# Designing a minibinder for Bacillota cytidine deaminase

The target is cytidine deaminase from Bacillota.

Target sequence: MDALLETAKVYRLRAYAPYSGFKVGAAVLTASGRLYGGCNVENASHPAGRCAEQTAVQKAVSEGETELLAVAALADGTGVCLPCGVCRQVLGEFNPDMWVVMANLSGAVEVVRLSELMPRPFRMRQDANRPGEG

Starting minibinder: HIIISITIDNYQETKKIKQVYKIIKKKAKEEGNEKSIRQEKKIKKVLKKKIAETLLLLLIIIIILQ

The two are predicted to dock like this:
Amino acid sequence: MDALLETAKVYRLRAYAPYSGFKVGAAVLTASGRLYGGCNVENASHPAGRCAEQTAVQKAVSEGETELLAVAALADGTGVCLPCGVCRQVLGEFNPDMWVVMANLSGAVEVVRLSELMPRPFRMRQDANRPGEG
Amino acid sequence: HIIISITIDNYQETKKIKQVYKIIKKKAKEEGNEKSIRQEKKIKKVLKKKIAETLLLLLIIIIILQ
């Protein structure tokens, strides 16, 4: 098991998921070579909840690191843990083409680039609703 | 004792990045496209830097112990 998945597995145990019971761990690798772990933090108001990937990213950014090279997500399940659409957008803000390592507790692992999960991420432009305008 | 502790920590960090790089390198080779190779090289650069730092720290310890 690589170090990203090991970190994600450890952080998964700290998830706050009283509403769904679904615990996710994540880890990001930055250009400095550091690993930052995170877990999902649910809220009674669902829009106030944060996914594991976002908590890991927020920790890294709070330490002054914005260049993200890879992320891992790990949860229990029969398939690998895919980042949700909000998390894909959060990750894409920093690197639209980073490596995404997705796993479950049974040893399944898939590795893709973020652009395969979200090929045309939202970007802030004057005409953001007209893709392709440079 | 401080230099030895820093060196151990740096070595462990290097091993962690090497484990991550091994998986990414395999996936990038399978895909073979320019974007995958470019993104793989970013991690390779990080690994090379960490290896050089670990070797430098080990050399410093050897010099001090001589």

All structures and outcomes described here are predictions from a model, and none has been checked by experiment.

## 1. What does p.Val20Met do in the binder's first helix?

Computed binding goes down sharply relative to the parent sequence, the best design so far. Val20 rests against target Leu4, and the longer methionine also reaches Leu29. New contacts form nearby, but binder Lys27, Glu31 and Gln39 lose polar links to target Val111, Arg113 and Asn95. The extra length may shift the whole binder.

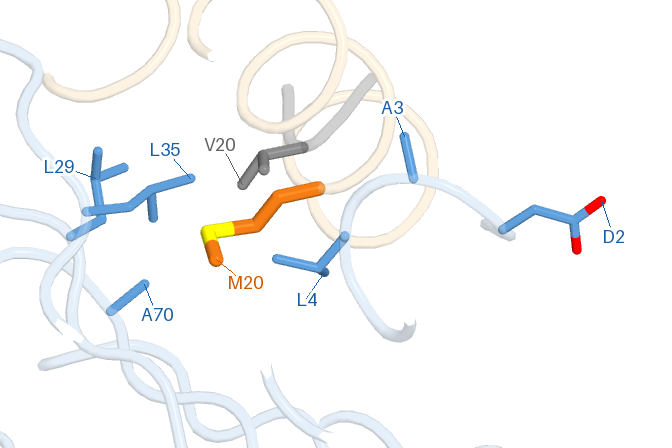
The p.Val20Met mutation near target Leu4 and Leu29, with the old side chain gray, the new one orange and target residues blue. In every panel, a dashed line is a polar contact in that particular model; a bond that most other predictions lack is treated as absent in the text.

## 2. How does p.Val46Ile fare in the second helix?

The variant is expected to be a much weaker binder. Val46 lies against Ala31 in a target loop. Isoleucine adds just one carbon, yet the model can no longer place the binder reliably, which suggests there is little spare room.

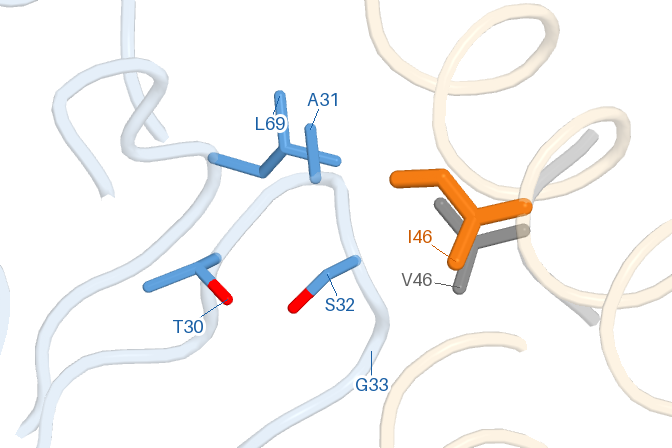
The p.Val46Ile mutation beside target Ala31, Ser32 and Leu69.

## 3. What follows from p.Glu40Ile, also in the second helix?

The modelled interaction gets far weaker. Glu40 only grazes target Trp99, and the isoleucine variant has no dependable bound arrangement. Losing so marginal a contact does not explain the drop.

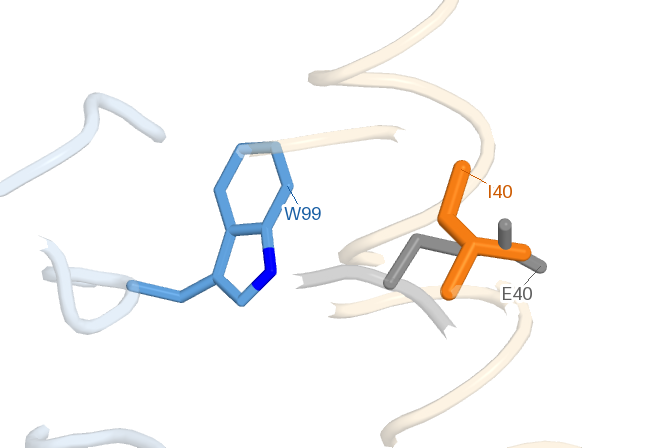
The p.Glu40Ile mutation near target Trp99, overlaid on the earlier design's pose.

## 4. What happens with p.Lys35Trp?

Computed binding falls steeply. Lys35, in the binder's second helix, lies along target Arg113. Tryptophan can stack on arginine, but here no convincing complex emerges. A rigid double ring may not fit where a flexible chain does.

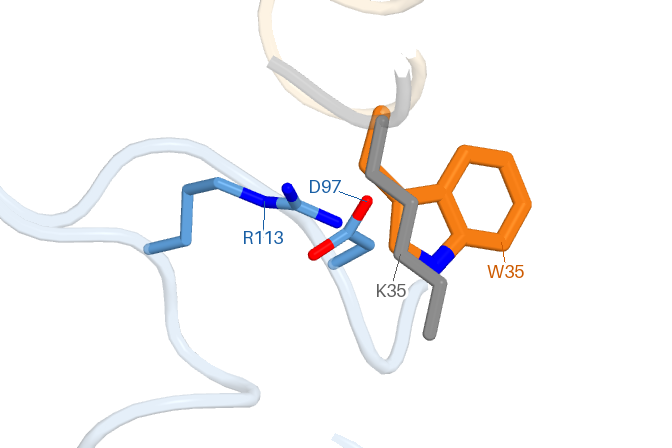
The p.Lys35Trp mutation with target Asp97 and Arg113.

## 5. How does the first helix respond to p.Ala28Leu?

A much weaker binder is expected. Ala28 sets its methyl group against target Trp99, and with leucine the binder's placement becomes uncertain. The tryptophan ring probably sits too close to admit a larger neighbour.

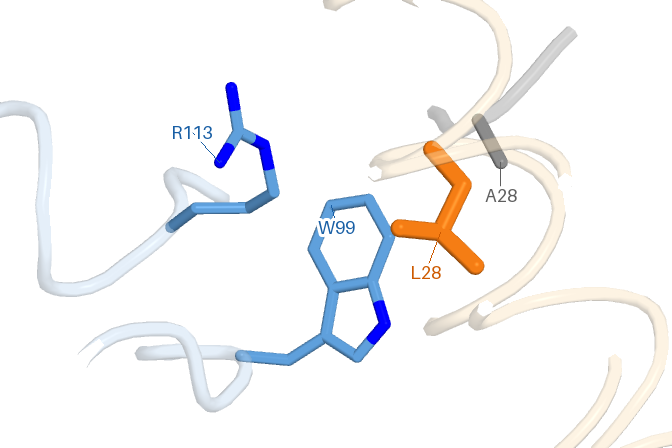
The p.Ala28Leu mutation near target Trp99 and Arg113, overlaid on the earlier design's pose.

## 6. What is the effect of p.Gln39Asn in the second helix?

The modelled interaction weakens greatly. Gln39 hydrogen-bonds to target Asn95 and nestles against Asp97 and Trp99. Asparagine keeps the amide on a shorter arm, and the model finds no trustworthy fit, so reach may matter here.

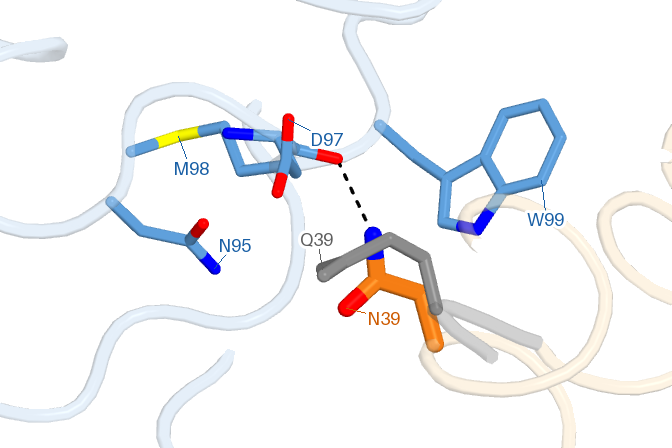
The p.Gln39Asn mutation among target Asn95, Asp97 and Trp99.

## 7. Where does p.Val20Leu lead?

Computed binding goes down, though less than with methionine. Leucine keeps valine's contact with target Leu4 and adds Leu29, while binder Glu13 and Gln19 gain hydrogen bonds to the target backbone. Both longer replacements add contacts without benefit, suggesting that compact valine seats the helix better.

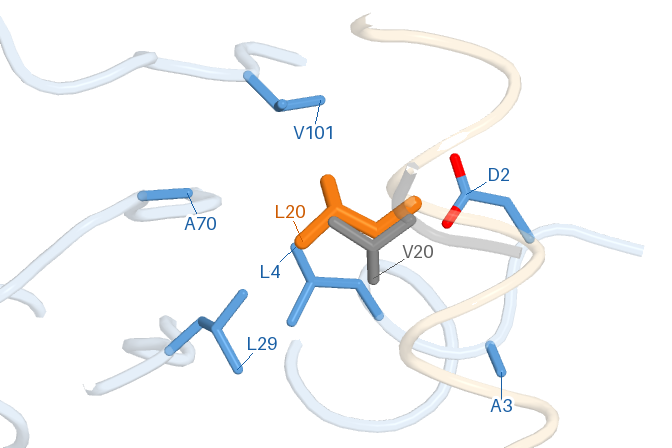
The p.Val20Leu mutation near target Leu4 and Leu29.

## 8. What comes of p.Ile24Val in the first helix?

Computed binding is essentially unchanged, and the parent sequence stays. Valine touches target Trp99 just as isoleucine does, and binder Gln19 picks up a hydrogen bond to the backbone of target Ala3. Isoleucine's extra carbon appears dispensable.

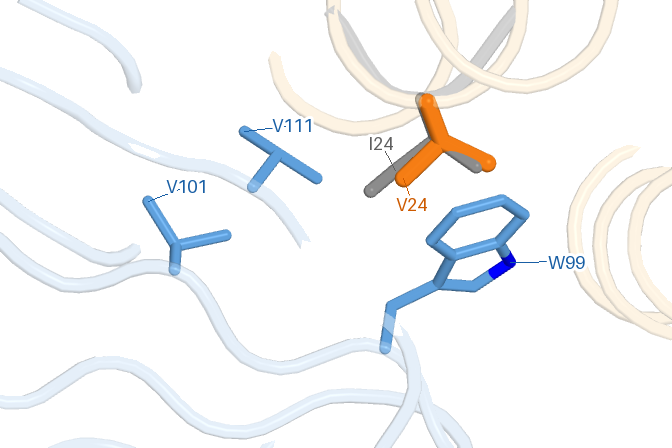
The p.Ile24Val mutation beside target Trp99, Val101 and Val111.

## 9. How does p.Gln39Phe compare with the parent sequence?

It is expected to bind far more weakly, and its position on the target is unresolved. Phenylalanine cannot reproduce glutamine's side-chain hydrogen bond to target Asn95, and its bulky ring may sit poorly by the polar loop carrying Asp97.

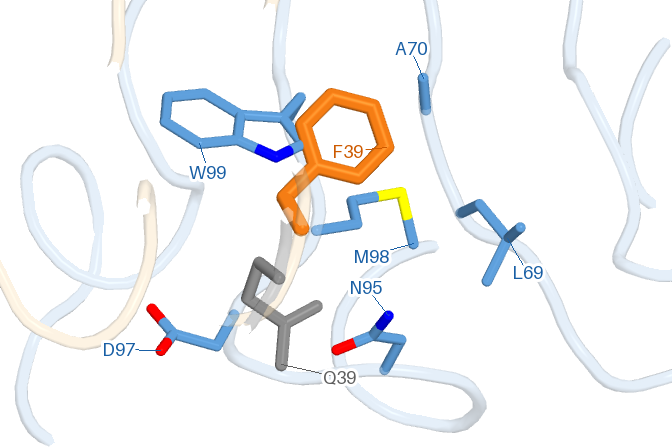
The p.Gln39Phe mutation near target Asn95, Asp97 and Trp99, overlaid on the earlier design's pose.

## 10. And p.Gln39Arg?

The modelled interaction again gets much weaker. Arginine could in principle pair with target Asp97, which glutamine touches, but no reliable complex appears. With shorter, aromatic and longer replacements all faring poorly, this spot seems matched to glutamine's size and neutral polarity.

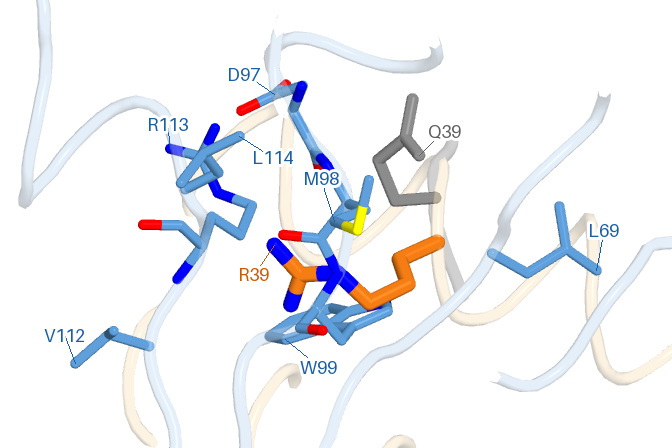
The p.Gln39Arg mutation near target Asp97, Trp99 and Arg113, overlaid on the earlier design's pose.

## 11. What does p.Glu31Asp change in the first helix?

Computed binding goes up, and this variant becomes the parent sequence. Glu31 forms a salt bridge with target Arg113 while sitting near the like-charged Glu116. The shorter aspartate gives up the bridge and remains near Glu116. Binder Lys27 also loses its hydrogen bond to target Val111, while the backbone of binder Gln39 gains one to target Trp99. The binder may settle better around that tryptophan, but the contacts do not clearly account for the gain.

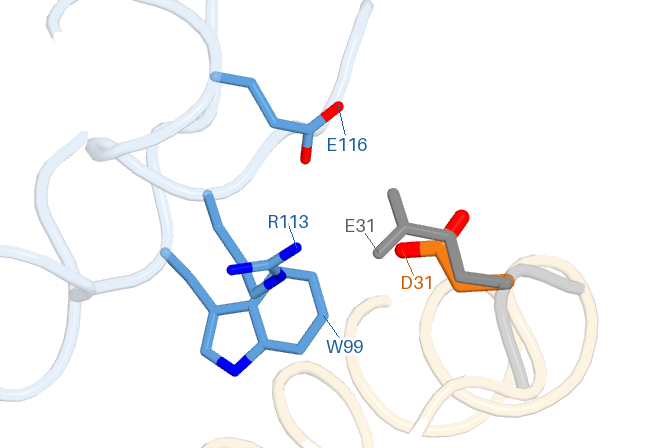
The p.Glu31Asp mutation with target Trp99, Arg113 and Glu116.

## 12. What does p.Lys16Ala do to the new parent sequence?

The modelled interaction stays about level, and the mutation is not kept. Lys16, in the binder's first helix, leans on target Ala3 and Leu35, whereas alanine hardly reaches them. That packing apparently contributes little.

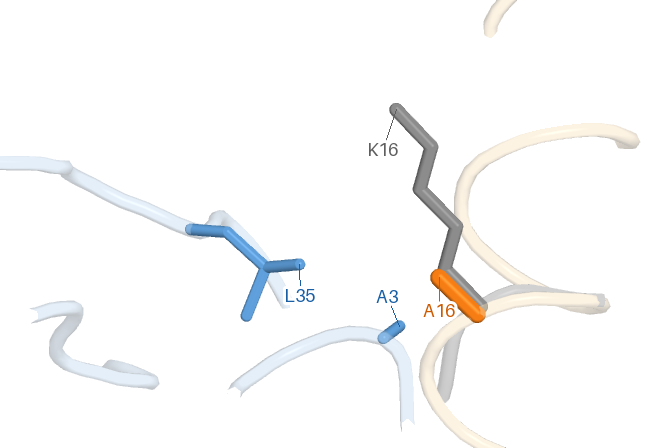
The p.Lys16Ala mutation beside target Ala3 and Leu35.

## 13. How does p.Ile23Leu turn out in the same helix?

It is expected to bind about as well as the parent sequence, which is retained. Ile23 touches target Asp2, and leucine adds Val101 and Val111. Those hydrophobic strand residues suit its chemistry, yet touching them brings no clear advantage.

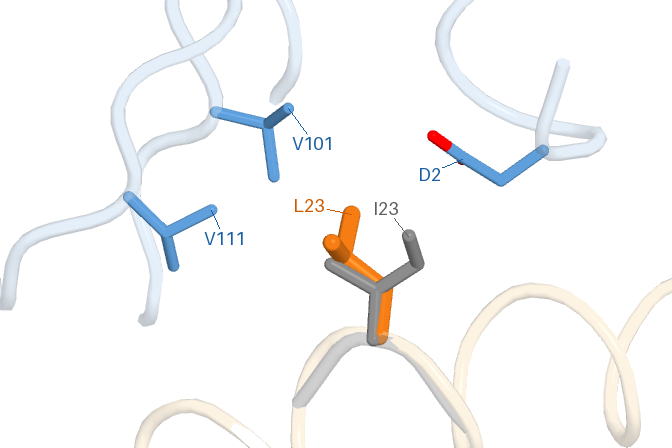
The p.Ile23Leu mutation with target Asp2, Val101 and Val111.

## 14. What does p.Gln39Asn do with Asp31 in place?

Computed binding goes down, less severely than in step 6. In this parent sequence, Gln39 lies against target Asp97 and Trp99 and hydrogen-bonds to Trp99 through its backbone. Asparagine still touches Trp99 but loses that bond, instead bonding to the side chain and backbone of Asp97. The trade seems unfavorable, again pointing to glutamine's length as the better fit.

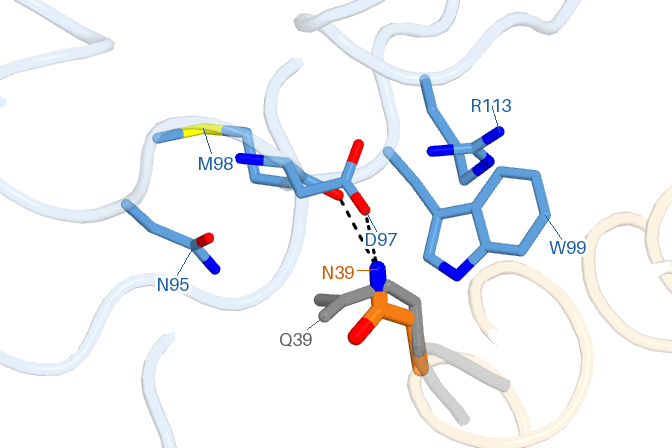
The p.Gln39Asn mutation among target Asn95, Asp97 and Trp99.

## 15. What results from p.Ser36Gly in the second helix?

The modelled interaction becomes much weaker. Ser36 sits against target Trp99 and hydrogen-bonds to Arg113, whereas glycine offers only a backbone hydrogen bond to Trp99. Binder Gln39 loses its hold on Trp99, and binder Lys35 moves from Arg113 to Asp97. A new salt bridge between binder Lys42 and target Glu67 does not compensate. Serine probably anchors this region, and flexible glycine may also loosen the helix.

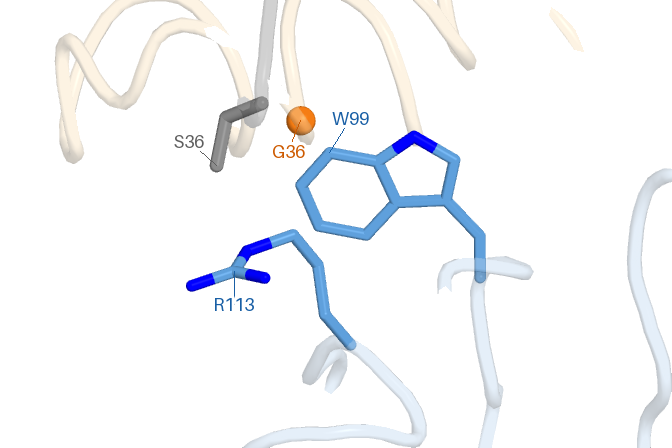
The p.Ser36Gly mutation beside target Trp99 and Arg113.

## 16. What does p.Gln19Ser do in the first helix?

The variant is expected to be a stronger binder, and it becomes the parent sequence. Serine keeps glutamine's contact with target Asp2 and adds a hydrogen bond to the backbone of Ala3. Binder Val20 now also meets target Ala3, and binder Ile23 meets target Val101. Gln19 makes a similar bond in steps 7 and 8 with no overall gain, so the benefit may come from the smaller side chain letting the helix sit closer.

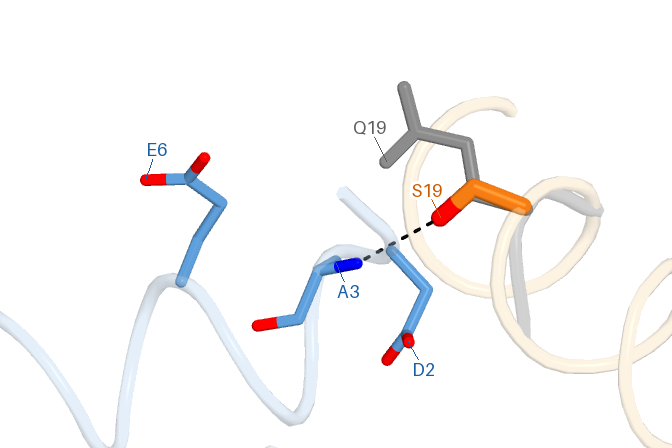
The p.Gln19Ser mutation with target Asp2, Ala3 and Glu6.

## The resulting design

The best design carries p.Glu31Asp and p.Gln19Ser. Its computed binding is far above that of the starting minibinder, and its interface is predicted with confidence.

Final sequence: HIIISITIDNYQETKKIKSVYKIIKKKAKEDGNEKSIRQEKKIKKVLKKKIAETLLLLLIIIIILQ

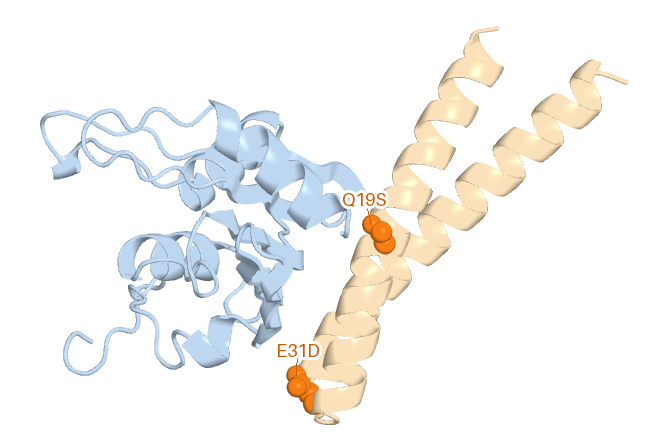
The whole final complex, with the target pale blue, the binder pale orange and the side chains that differ from the start as orange spheres.

## What this target wants from a binder

The predictions favor two helices gathered around target Trp99, which binder residues 24, 27, 28, 36 and 39 all touch. The preferred side chains there are tiny alanine at 28, serine at 36 to hydrogen-bond with target Arg113, and glutamine at 39 beside target Asp97. Position 24 accepts isoleucine or valine. Nearby, flexible lysine is favored over tryptophan at 35, and aspartate over glutamate at 31, even at the cost of a salt bridge.

Farther along the helices, the model prefers compact residues: serine at 19 by target Asp2 and Ala3, valine at 20 against Ala3 and Leu4, and valine at 46 against Ala31. Binder position 16 tolerates alanine, and 23 tolerates leucine.

The changes to avoid, by these predictions, are added bulk at binder positions 20, 28, 35 and 46, glycine at 36, isoleucine at 40, and asparagine, phenylalanine or arginine at 39. Both improvements shorten a polar side chain, and close fit appears to matter more on this surface than extra contacts.